Scientist: The target is YxjI from Clostridia: MQLLIKQRVFSWTDTYDVYDEKEEPKYFVKAEFFALGHQIHVYDKSGREVGMVKQRLLTLLPAFDIEIDGKEFGSVQKEFSFFKPRYELDYNGWRCEGDFLAWDYDVYEECCAVVHISKKPFHWGDTYVIDILDPKDEIMALMLAIAIDAANCTNK

The starting minibinder is: SHLTEADRRELRRQLAAVTSEFVEQAVEYLESLLAEAPPESRQMIAERLQLTRDFLRAKRAREAAQ

The two are predicted to dock like this:
């Protein structure tokens, strides 16, 4: 299954839709920037909050905590690297590898790729595609991609 | 808002545990964050940036003296 996010200009308070494979809105994302850092809320079509990404304060490099259904689920932290960004996950036993600034990376559970993230041209412009192997992973994959995007935005 | 003394101690603890190259990337992160920050966040981010820059300068000075 796929989720789609239109490439857009970033702002202090950013709102956008997440689309399904049929290009229909499925989730609504609201990013807020407070004195405590970024908080990014994700809602389904009914308006229910399915998850939130919270920026950790007082870290040397970008770090985010991920909540799903109101409970702490895991975290994403940028690691030091000389060249390409790298991220350490404490999140569902997953790890990710690839070119995060280019939106070209894979998520693995052990030896198996479970999510692929890419940027592709669409009729409405460049689009971030989240390709999810097992539909049960939909929310976890979405929240991870949003967290990594948030970390990338603070790097330029 | 402003960094507390406890916050400054924690930041210095983290900075002491990493290389000067790591601290350089931390400076770059804070510079990017400050450029994008809304007004209510700017003071705290600026204080974090200044603390991190001062630490880097001191760390490089100690390395040069060794």
């Amino acid at each position: 299954m796929q989720l789609l996010i239109k490439q857009r200009v970033f702002s202090w308070t950013d709102t956008y839709d997440v689309y399904d494979e049929k290009e229909e809105p499925k989730y609504f994302v609201k990013a807020e920037f407070f004195a405590l850092g970024h908080q990014i809320h994700v809602y389904d079509k009914s308006g229910r909050e399915v998850g939130m990404v919270k920026q950790r304060l007082l870290t040397l490099l970008p770090a985010f905590d991920i909540e799903i259904d109101g409970k702490e689920f895991g975290s994403v932290q940028k690691e030091f690297s000389f060249f390409k960004p790298r991220y350490e996950l404490d999140y569902n036993g997953w790890r990710c590898e690839g070119d995060f600034l280019a939106w070209d990376y894979d998520v693995y559970e052990e030896c198996c790729a479970v999510v692929h993230i890419s940027k592709k041209p669409f009729h409405w412009g460049d689009t971030y595609v989240i390709d999810i192997l097992d539909p049960k992973d939909e929310i976890m994959a979405l929240m991870l991609a949003i967290a990594i995007d948030a970390a990338n935005c603070t790097n330029k | 808002s402003h960094l507390t003394e406890a916050d400054r101690r924690e930041l210095r603890r983290q900075l002491a545990a990493v290389t000067s190259e790591f601290v350089e990337q931390a400076v770059e992160y804070l510079e990017s964050l400050l450029a994008e920050a809304p007004p209510e966040s700017r003071q705290m981010i600026a204080e974090r940036l200044q603390l991190t820059r001062d630490f880097l300068r001191a760390k490089r000075a100690r390395e040069a003296a060794q």

All structures and outcomes here are computed predictions, untested by experiment.

The first trial changes the binder by Ala26→Thr, Pro38→Gly and Arg48→Gln. Ala26 touches target Leu60, Pro38 rests on target Trp12 and Phe33, and Arg48 meets target Leu58 and hydrogen-bonds to the Thr59 backbone. Is the variant predicted to bind more poorly?

Colleague: Yes, far more poorly, so the starting design remains the parent sequence. No reliable pose emerges. Glycine may loosen the loop, or threonine may crowd the target, but their effects can't be separated.

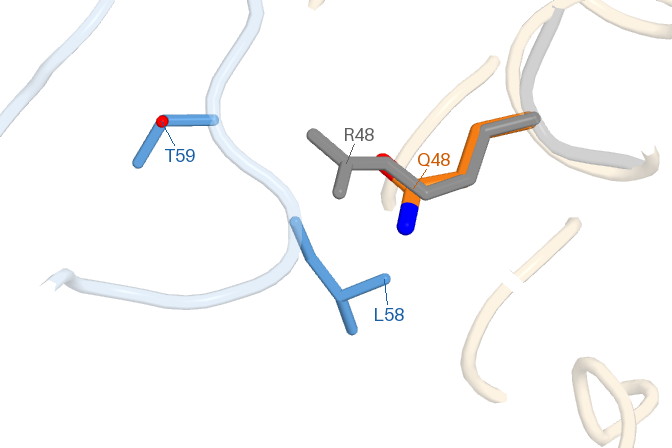
Arg48→Gln near target Leu58 and Thr59, overlaid on the parent pose, with the old side chain gray, the new one orange and target residues blue. Dashes in these pictures mark polar contacts in a single prediction; only those that persist from model to model count as bonds in the text.

Scientist: What is the expected outcome of Leu3→Ile with Ala37→Trp? Both are loop positions: Leu3 grazes target Leu58, and Ala37 sits against target Phe33.

Colleague: Probably much diminished binding. The binder's placement becomes uncertain, perhaps because tryptophan is too bulky for the space alanine occupies.

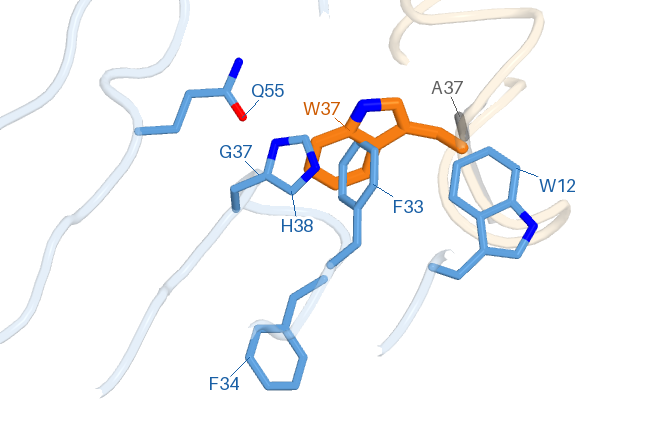
Ala37→Trp overlaid on the parent pose, near target Trp12, Phe33 and His38.

Scientist: Next are Phe22→Trp and Tyr29→Met in helix 2. Phe22 contacts target Leu60, Leu61 and Phe80. Tyr29 hydrogen-bonds to target Gln55 and lies against Leu60, Leu61, Pro62 and Thr154. Does predicted binding go down?

Colleague: Yes, sharply, and without a dependable pose. Methionine lacks tyrosine's ring and hydroxyl, so it may give up both packing and the hydrogen bond, though the larger tryptophan could also contribute.

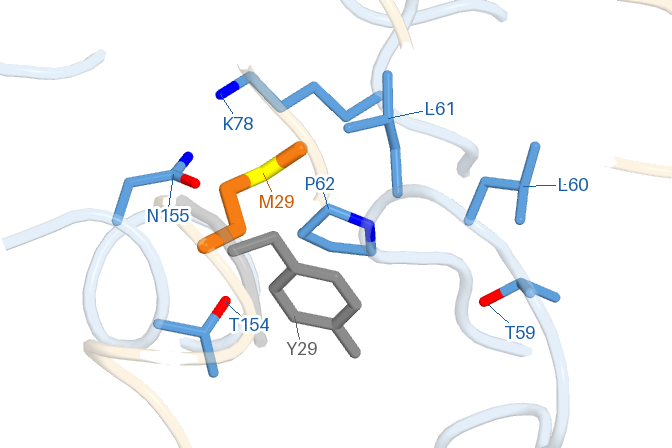
Tyr29→Met overlaid on the parent pose, near target Leu60, Leu61, Pro62 and Thr154.

Scientist: Could Gln14→Ile, Ala37→Val and Glu40→Asp give a tighter hold? Gln14 hydrogen-bonds to the target's Leu58 backbone and touches its Leu60, Ala37 meets target Phe33, and Glu40 brushes target Ala35.

Colleague: No, the modelled hold is looser, and the new contacts are uncertain. Isoleucine can't make glutamine's side-chain hydrogen bond, and the branched isoleucine and valine may fit awkwardly.

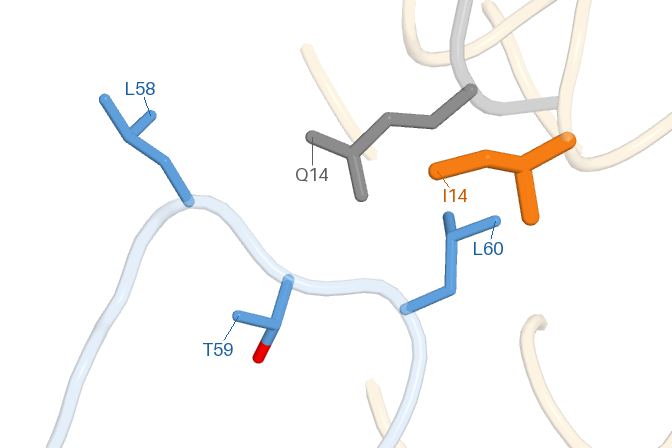
Gln14→Ile beside target Leu58, Thr59 and Leu60.

Scientist: I need a binder at least as good as the parent sequence. Do Phe22→Leu, Gln25→His and Pro38→Asn clear that bar? Phe22 and Gln25 share target Phe80, Gln25 hydrogen-bonds to the target's Ser81 backbone, and Pro38 covers target Trp12 and Phe33.

Colleague: No, the prediction falls far short, with no settled pose. All three mutations alter residues that meet aromatic target side chains, so poorer packing is plausible.

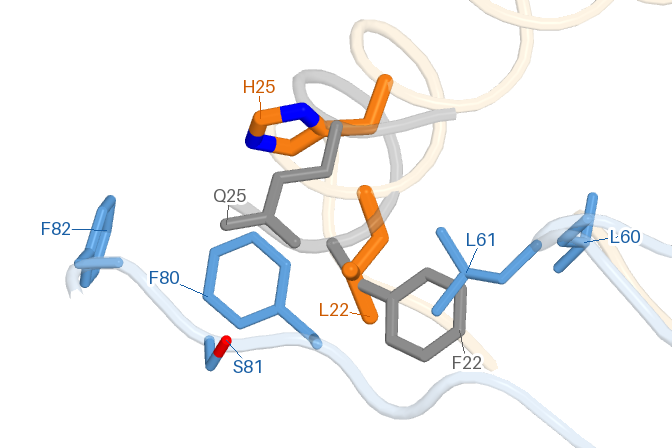
Phe22→Leu and Gln25→His near target Leu60, Leu61, Phe80 and Ser81.

Scientist: Which way does affinity move with Leu11→Glu, Ser32→Ala and Glu40→Gln? Leu11, in helix 1, presses on target Leu58. Ser32 only skims target Thr154, Asn155 and Lys156, as Glu40 does target Ala35.

Colleague: Steeply downward, in the prediction. There is no trustworthy pose, but putting a charge against the target's leucine is a likely cost.

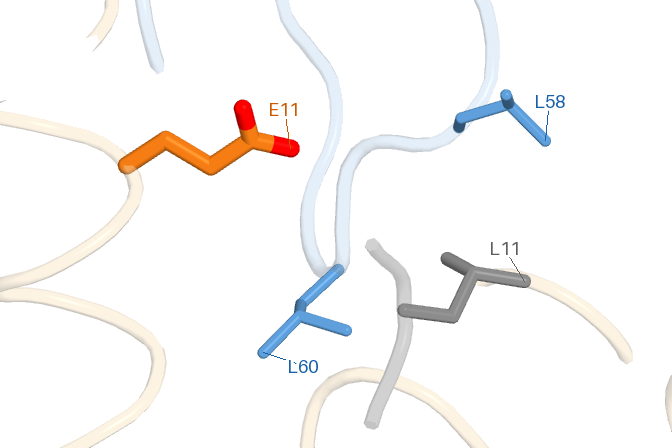
Leu11→Glu overlaid on the parent pose, near target Leu58 and Leu60.

Scientist: Take Asp7→Gln and Glu36→Val. Asp7 lies against target Leu58, and Glu36 against target Trp12. Is this variant a poorer binder than the parent sequence?

Colleague: Yes, it is predicted to be much poorer. No reliable contacts explain why, although valine is generally less suited to a helix than glutamate.

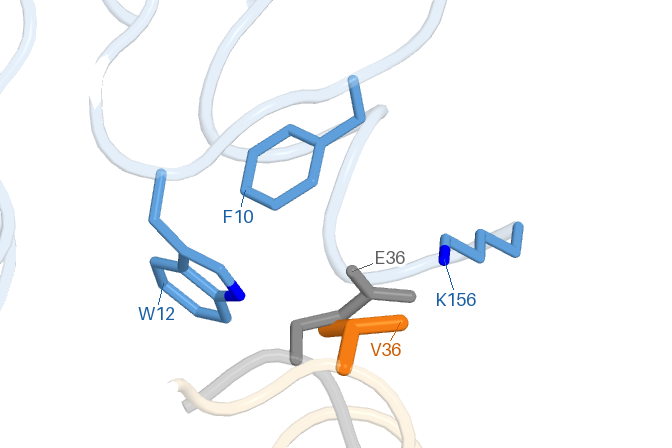
Glu36→Val near target Phe10, Trp12 and Lys156.

Scientist: What should I expect from Gln25→Leu, Leu33→Glu and Ala35→Ile, all in helix 2? Gln25 engages target Phe80 and Ser81, Leu33 touches target Phe33, and the binder's Ala35 has no steady partner.

Colleague: Probably greatly diminished binding. The pose is unresolved. Leucine can't keep the hydrogen bond to target Ser81, and glutamate likely makes a poor neighbour for a phenylalanine ring.

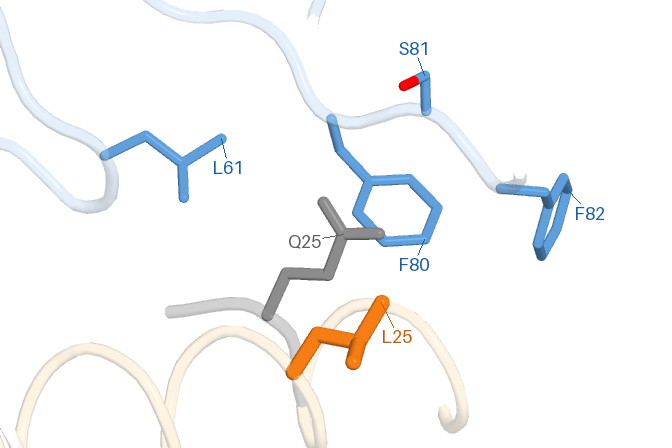
Gln25→Leu near target Leu61, Phe80, Ser81 and Phe82.

Scientist: Leu11→Thr and Glu36→Ile replace residues touching target Leu58 and Trp12, respectively. Does binding go down?

Colleague: Yes, computed binding drops a long way, and the binder has no clear placement. Threonine may cover target Leu58 less well. Both positions have now fared badly twice, though never mutated alone.

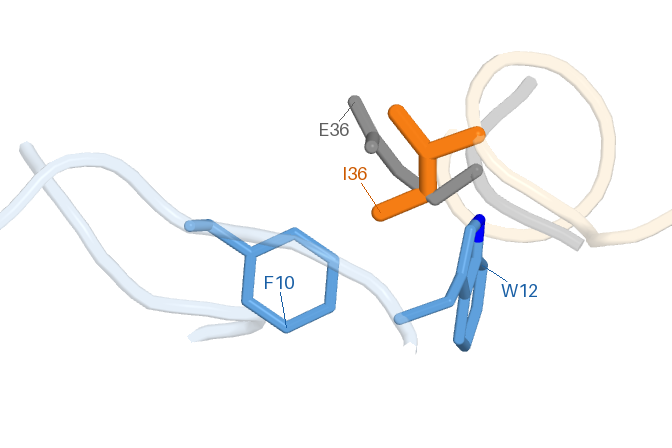
Glu36→Ile beside target Phe10 and Trp12.

Scientist: Could Gln14→Met, Arg48→Gln and Ala58→Arg tighten the hold? Gln14 and Arg48 hydrogen-bond to the target backbone at Leu58 and Thr59, respectively, while the binder's Ala58, in helix 3, makes no lasting contact.

Colleague: Yes, the predicted hold is far tighter, and this becomes the parent sequence. Met14 gives up the hydrogen bond but still lies on target Leu60, which may suit its flexible, nonpolar chain. Gln48 keeps arginine's contacts with target Leu58 and Thr59, and Arg58 finds no steady partner. Binder Ser41 loses its bond to the target's Ala35 backbone. These contacts don't fully explain the gain, and no single mutation can take the credit.

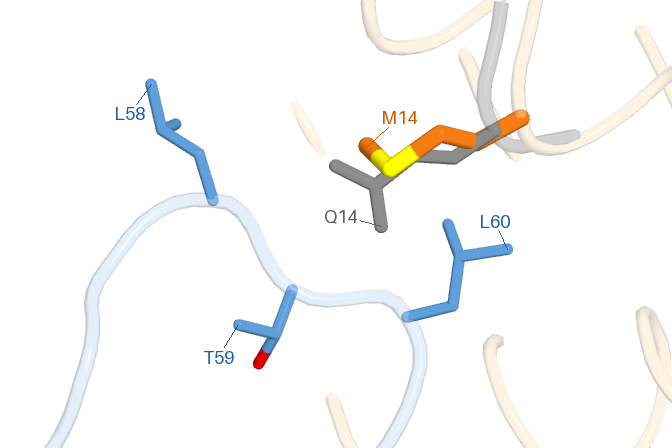
Gln14→Met beside target Leu58, Thr59 and Leu60.

Scientist: Is a variant with Phe22→His, Pro38→Gly and Ser41→Asn at least as good as this parent sequence? Phe22 spans target Leu60, Leu61 and Phe80. Pro38 and Ser41 touch target Phe33, and Ser41 hydrogen-bonds to the target's Phe34 backbone.

Colleague: Yes, it roughly matches it in the prediction, but isn't carried forward. His22 keeps only target Phe80, Gly38 grazes target Phe34, and Asn41 bonds to the target's Ala35 backbone. Binder Glu21 leaves target Phe80, and binder Leu33 and Ala37 leave target Phe33. Binder Met44 now reaches target Leu57 and Leu58, which may offset those losses.

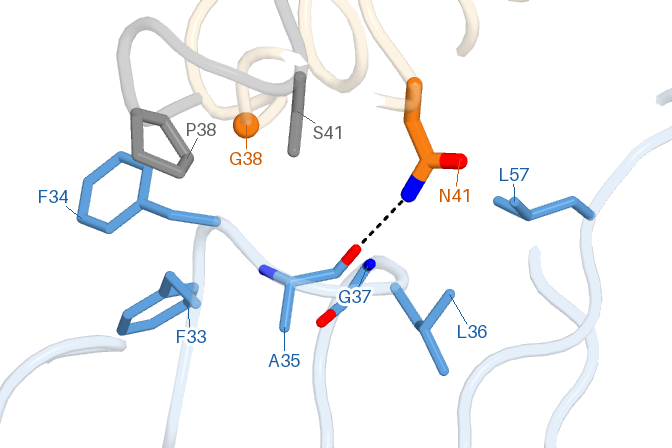
Ser41→Asn and Pro38→Gly near target Phe33, Phe34 and Ala35.

Scientist: In which direction do Ser32→Asn and Glu40→Phe move affinity? Ser32 lightly touches target Cys153 and Thr154, and Glu40, in helix 3, now rests on target Ala35.

Colleague: Expected affinity moves far downward, and the pose is uncertain. A rigid phenyl ring may not fit beside that target loop, though asparagine could also unsettle helix 2.

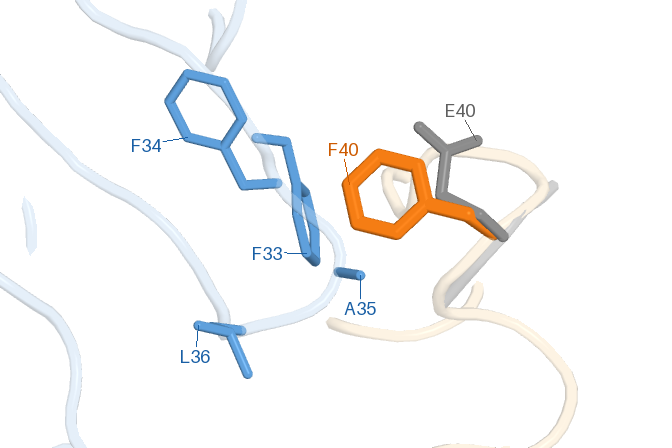
Glu40→Phe overlaid on the parent pose, near target Phe33, Phe34, Ala35 and Leu36.

Scientist: Consider Val18→Tyr, Gln25→Trp and Pro38→Asp. Val18 just reaches target Leu60, Gln25 engages target Phe80 and Ser81, and Pro38 meets target Phe33. Does this bind more poorly?

Colleague: Yes, far more poorly as modelled, with no convincing pose. The large rings may crowd the interface, and tryptophan probably forfeits glutamine's bond to target Ser81.

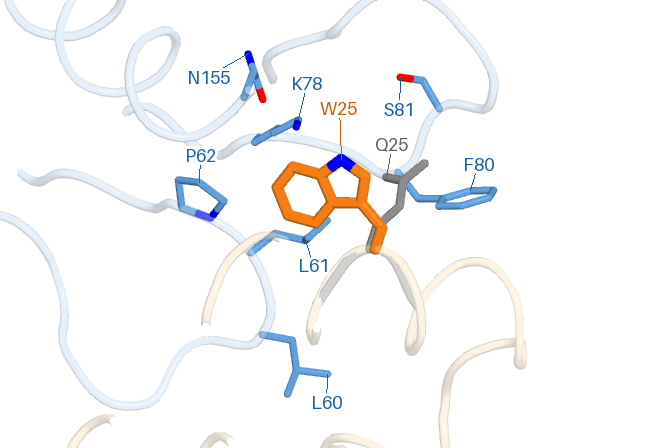
Gln25→Trp overlaid on the parent pose, near target Leu61, Phe80 and Ser81.

Scientist: What is the expected outcome of Glu10→Arg with Ala26→Ser? Glu10, in helix 1, has no stable target contact, and Ala26, in helix 2, touches target Leu60.

Colleague: Probably improved binding, and both mutations enter the parent sequence. Arg10 hydrogen-bonds to the target's Leu58 backbone. Ser26 stays against target Leu60 and adds a hydrogen bond to its backbone. Binder Leu3 and Met44 also settle onto target Leu58. The likely lesson is that this greasy loop offers polar backbone groups too, reachable by a long arginine from afar or a small serine close by.

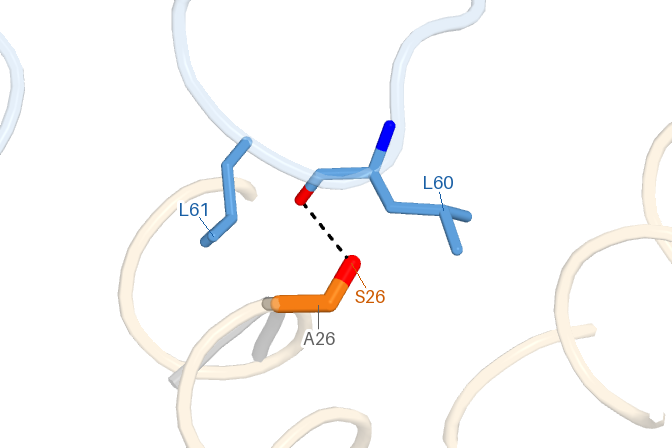
Ala26→Ser beside target Leu60 and Leu61.

Scientist: Then come Arg10→Glu and Phe22→His. Arg10 has that backbone bond, and Phe22 contacts target Leu60, Leu61 and Phe80. Does binding fall?

Colleague: No, predicted binding stays about level, and the parent sequence is kept. Glu10 has no steady contact, His22 retains only target Phe80, and binder Leu3 and Glu21 lose target Leu58 and Phe80, respectively. The contacts don't explain the tolerance. It hints that Ser26 matters more than Arg10, but His22 complicates the comparison.

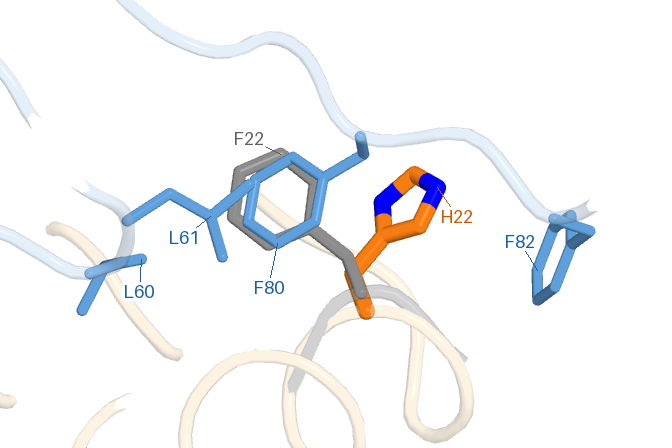
Phe22→His near target Leu60, Leu61, Phe80 and Phe82.

Scientist: Could Arg10→Leu, Tyr29→Gly and Pro38→Tyr give a firmer hold? Arg10 bonds to target Leu58, Tyr29 bonds to target Gln55 while covering Leu60 through Pro62, and Pro38 touches target Phe33.

Colleague: No, the computed hold is much looser, and no pose is dependable. Glycine removes the whole tyrosine side chain and tends to weaken helices, making it my main suspect.

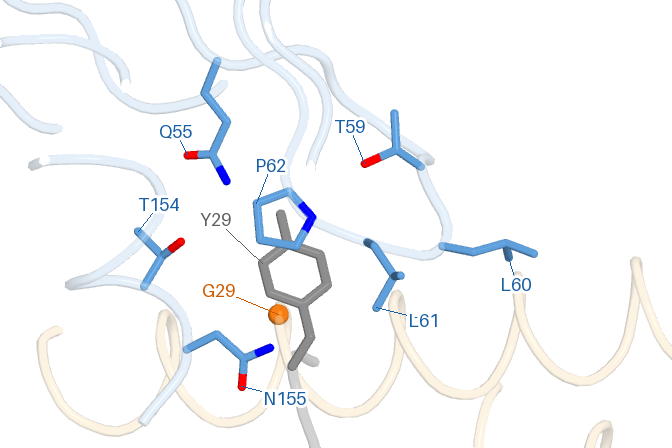
Tyr29→Gly overlaid on the parent pose, near target Gln55, Leu60, Leu61 and Pro62.

Scientist: Does Tyr29→Ser with Ala37→Leu at least match the parent sequence? Tyr29 has those same partners, and Ala37 sits on target Phe33.

Colleague: No, it is predicted to fall far short. The binder adopts a different pose, in which neither new residue steadily touches the target. Serine has a hydroxyl but presumably lacks tyrosine's reach and surface, and leucine may be too large for the loop position.

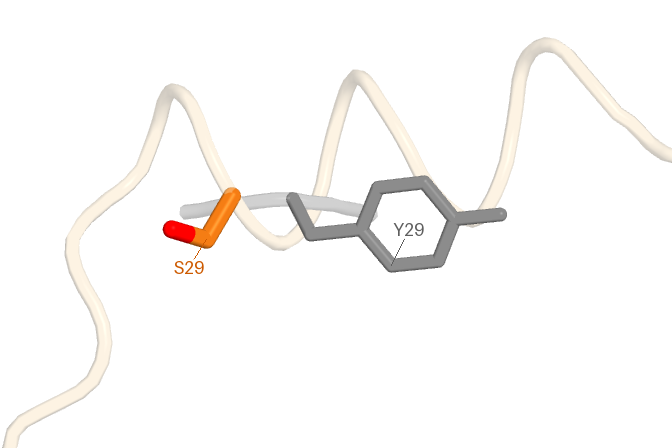
Tyr29→Ser with the parent binder overlaid on the variant's pose, where no target residue is near enough to draw.

Scientist: Which design is best overall?

Colleague: The one carrying Glu10→Arg, Gln14→Met, Ala26→Ser, Arg48→Gln and Ala58→Arg. It is predicted to bind far better than the start, with a confidently modelled interface.

Its sequence is: SHLTEADRRRLRRMLAAVTSEFVEQSVEYLESLLAEAPPESRQMIAEQLQLTRDFLRRKRAREAAQ

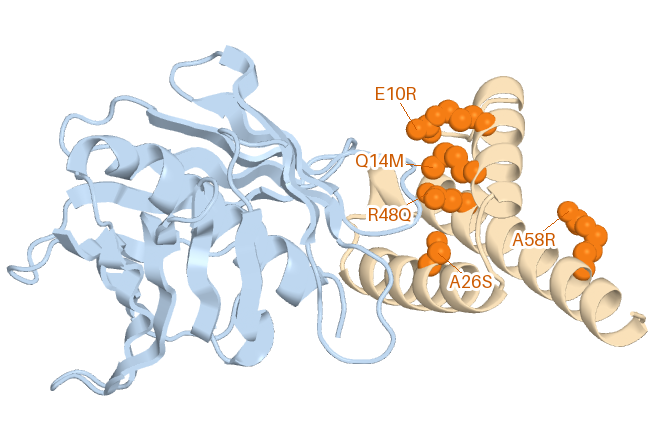
The final complex, with the target pale blue, the binder pale orange and side chains that differ from the start as orange spheres.

Scientist: So what does this target want from a binder?

Colleague: The predictions favor surrounding the target's Leu58 to Pro62 loop with nonpolar side chains, such as binder Leu11, Met14, Leu15 and Met44, while Ser26, Gln48 and the seemingly dispensable Arg10 hydrogen-bond to its backbone. They favor tyrosine at binder position 29, covering that loop and bonding to target Gln55, and glutamine at 25, meeting target Phe80 and Ser81. Binder Glu21 and Phe22 also meet target Phe80, with histidine tolerated at 22. Binder Glu36 bonds to target Trp12, and the compact Ala37 and Pro38 lie on target Phe33.

They argue against replacing binder Tyr29 or Gln25, enlarging Ala37, putting a charge at 11 or 33, or placing valine or isoleucine at 36. Every trial combines mutations, so each of these preferences remains an inference.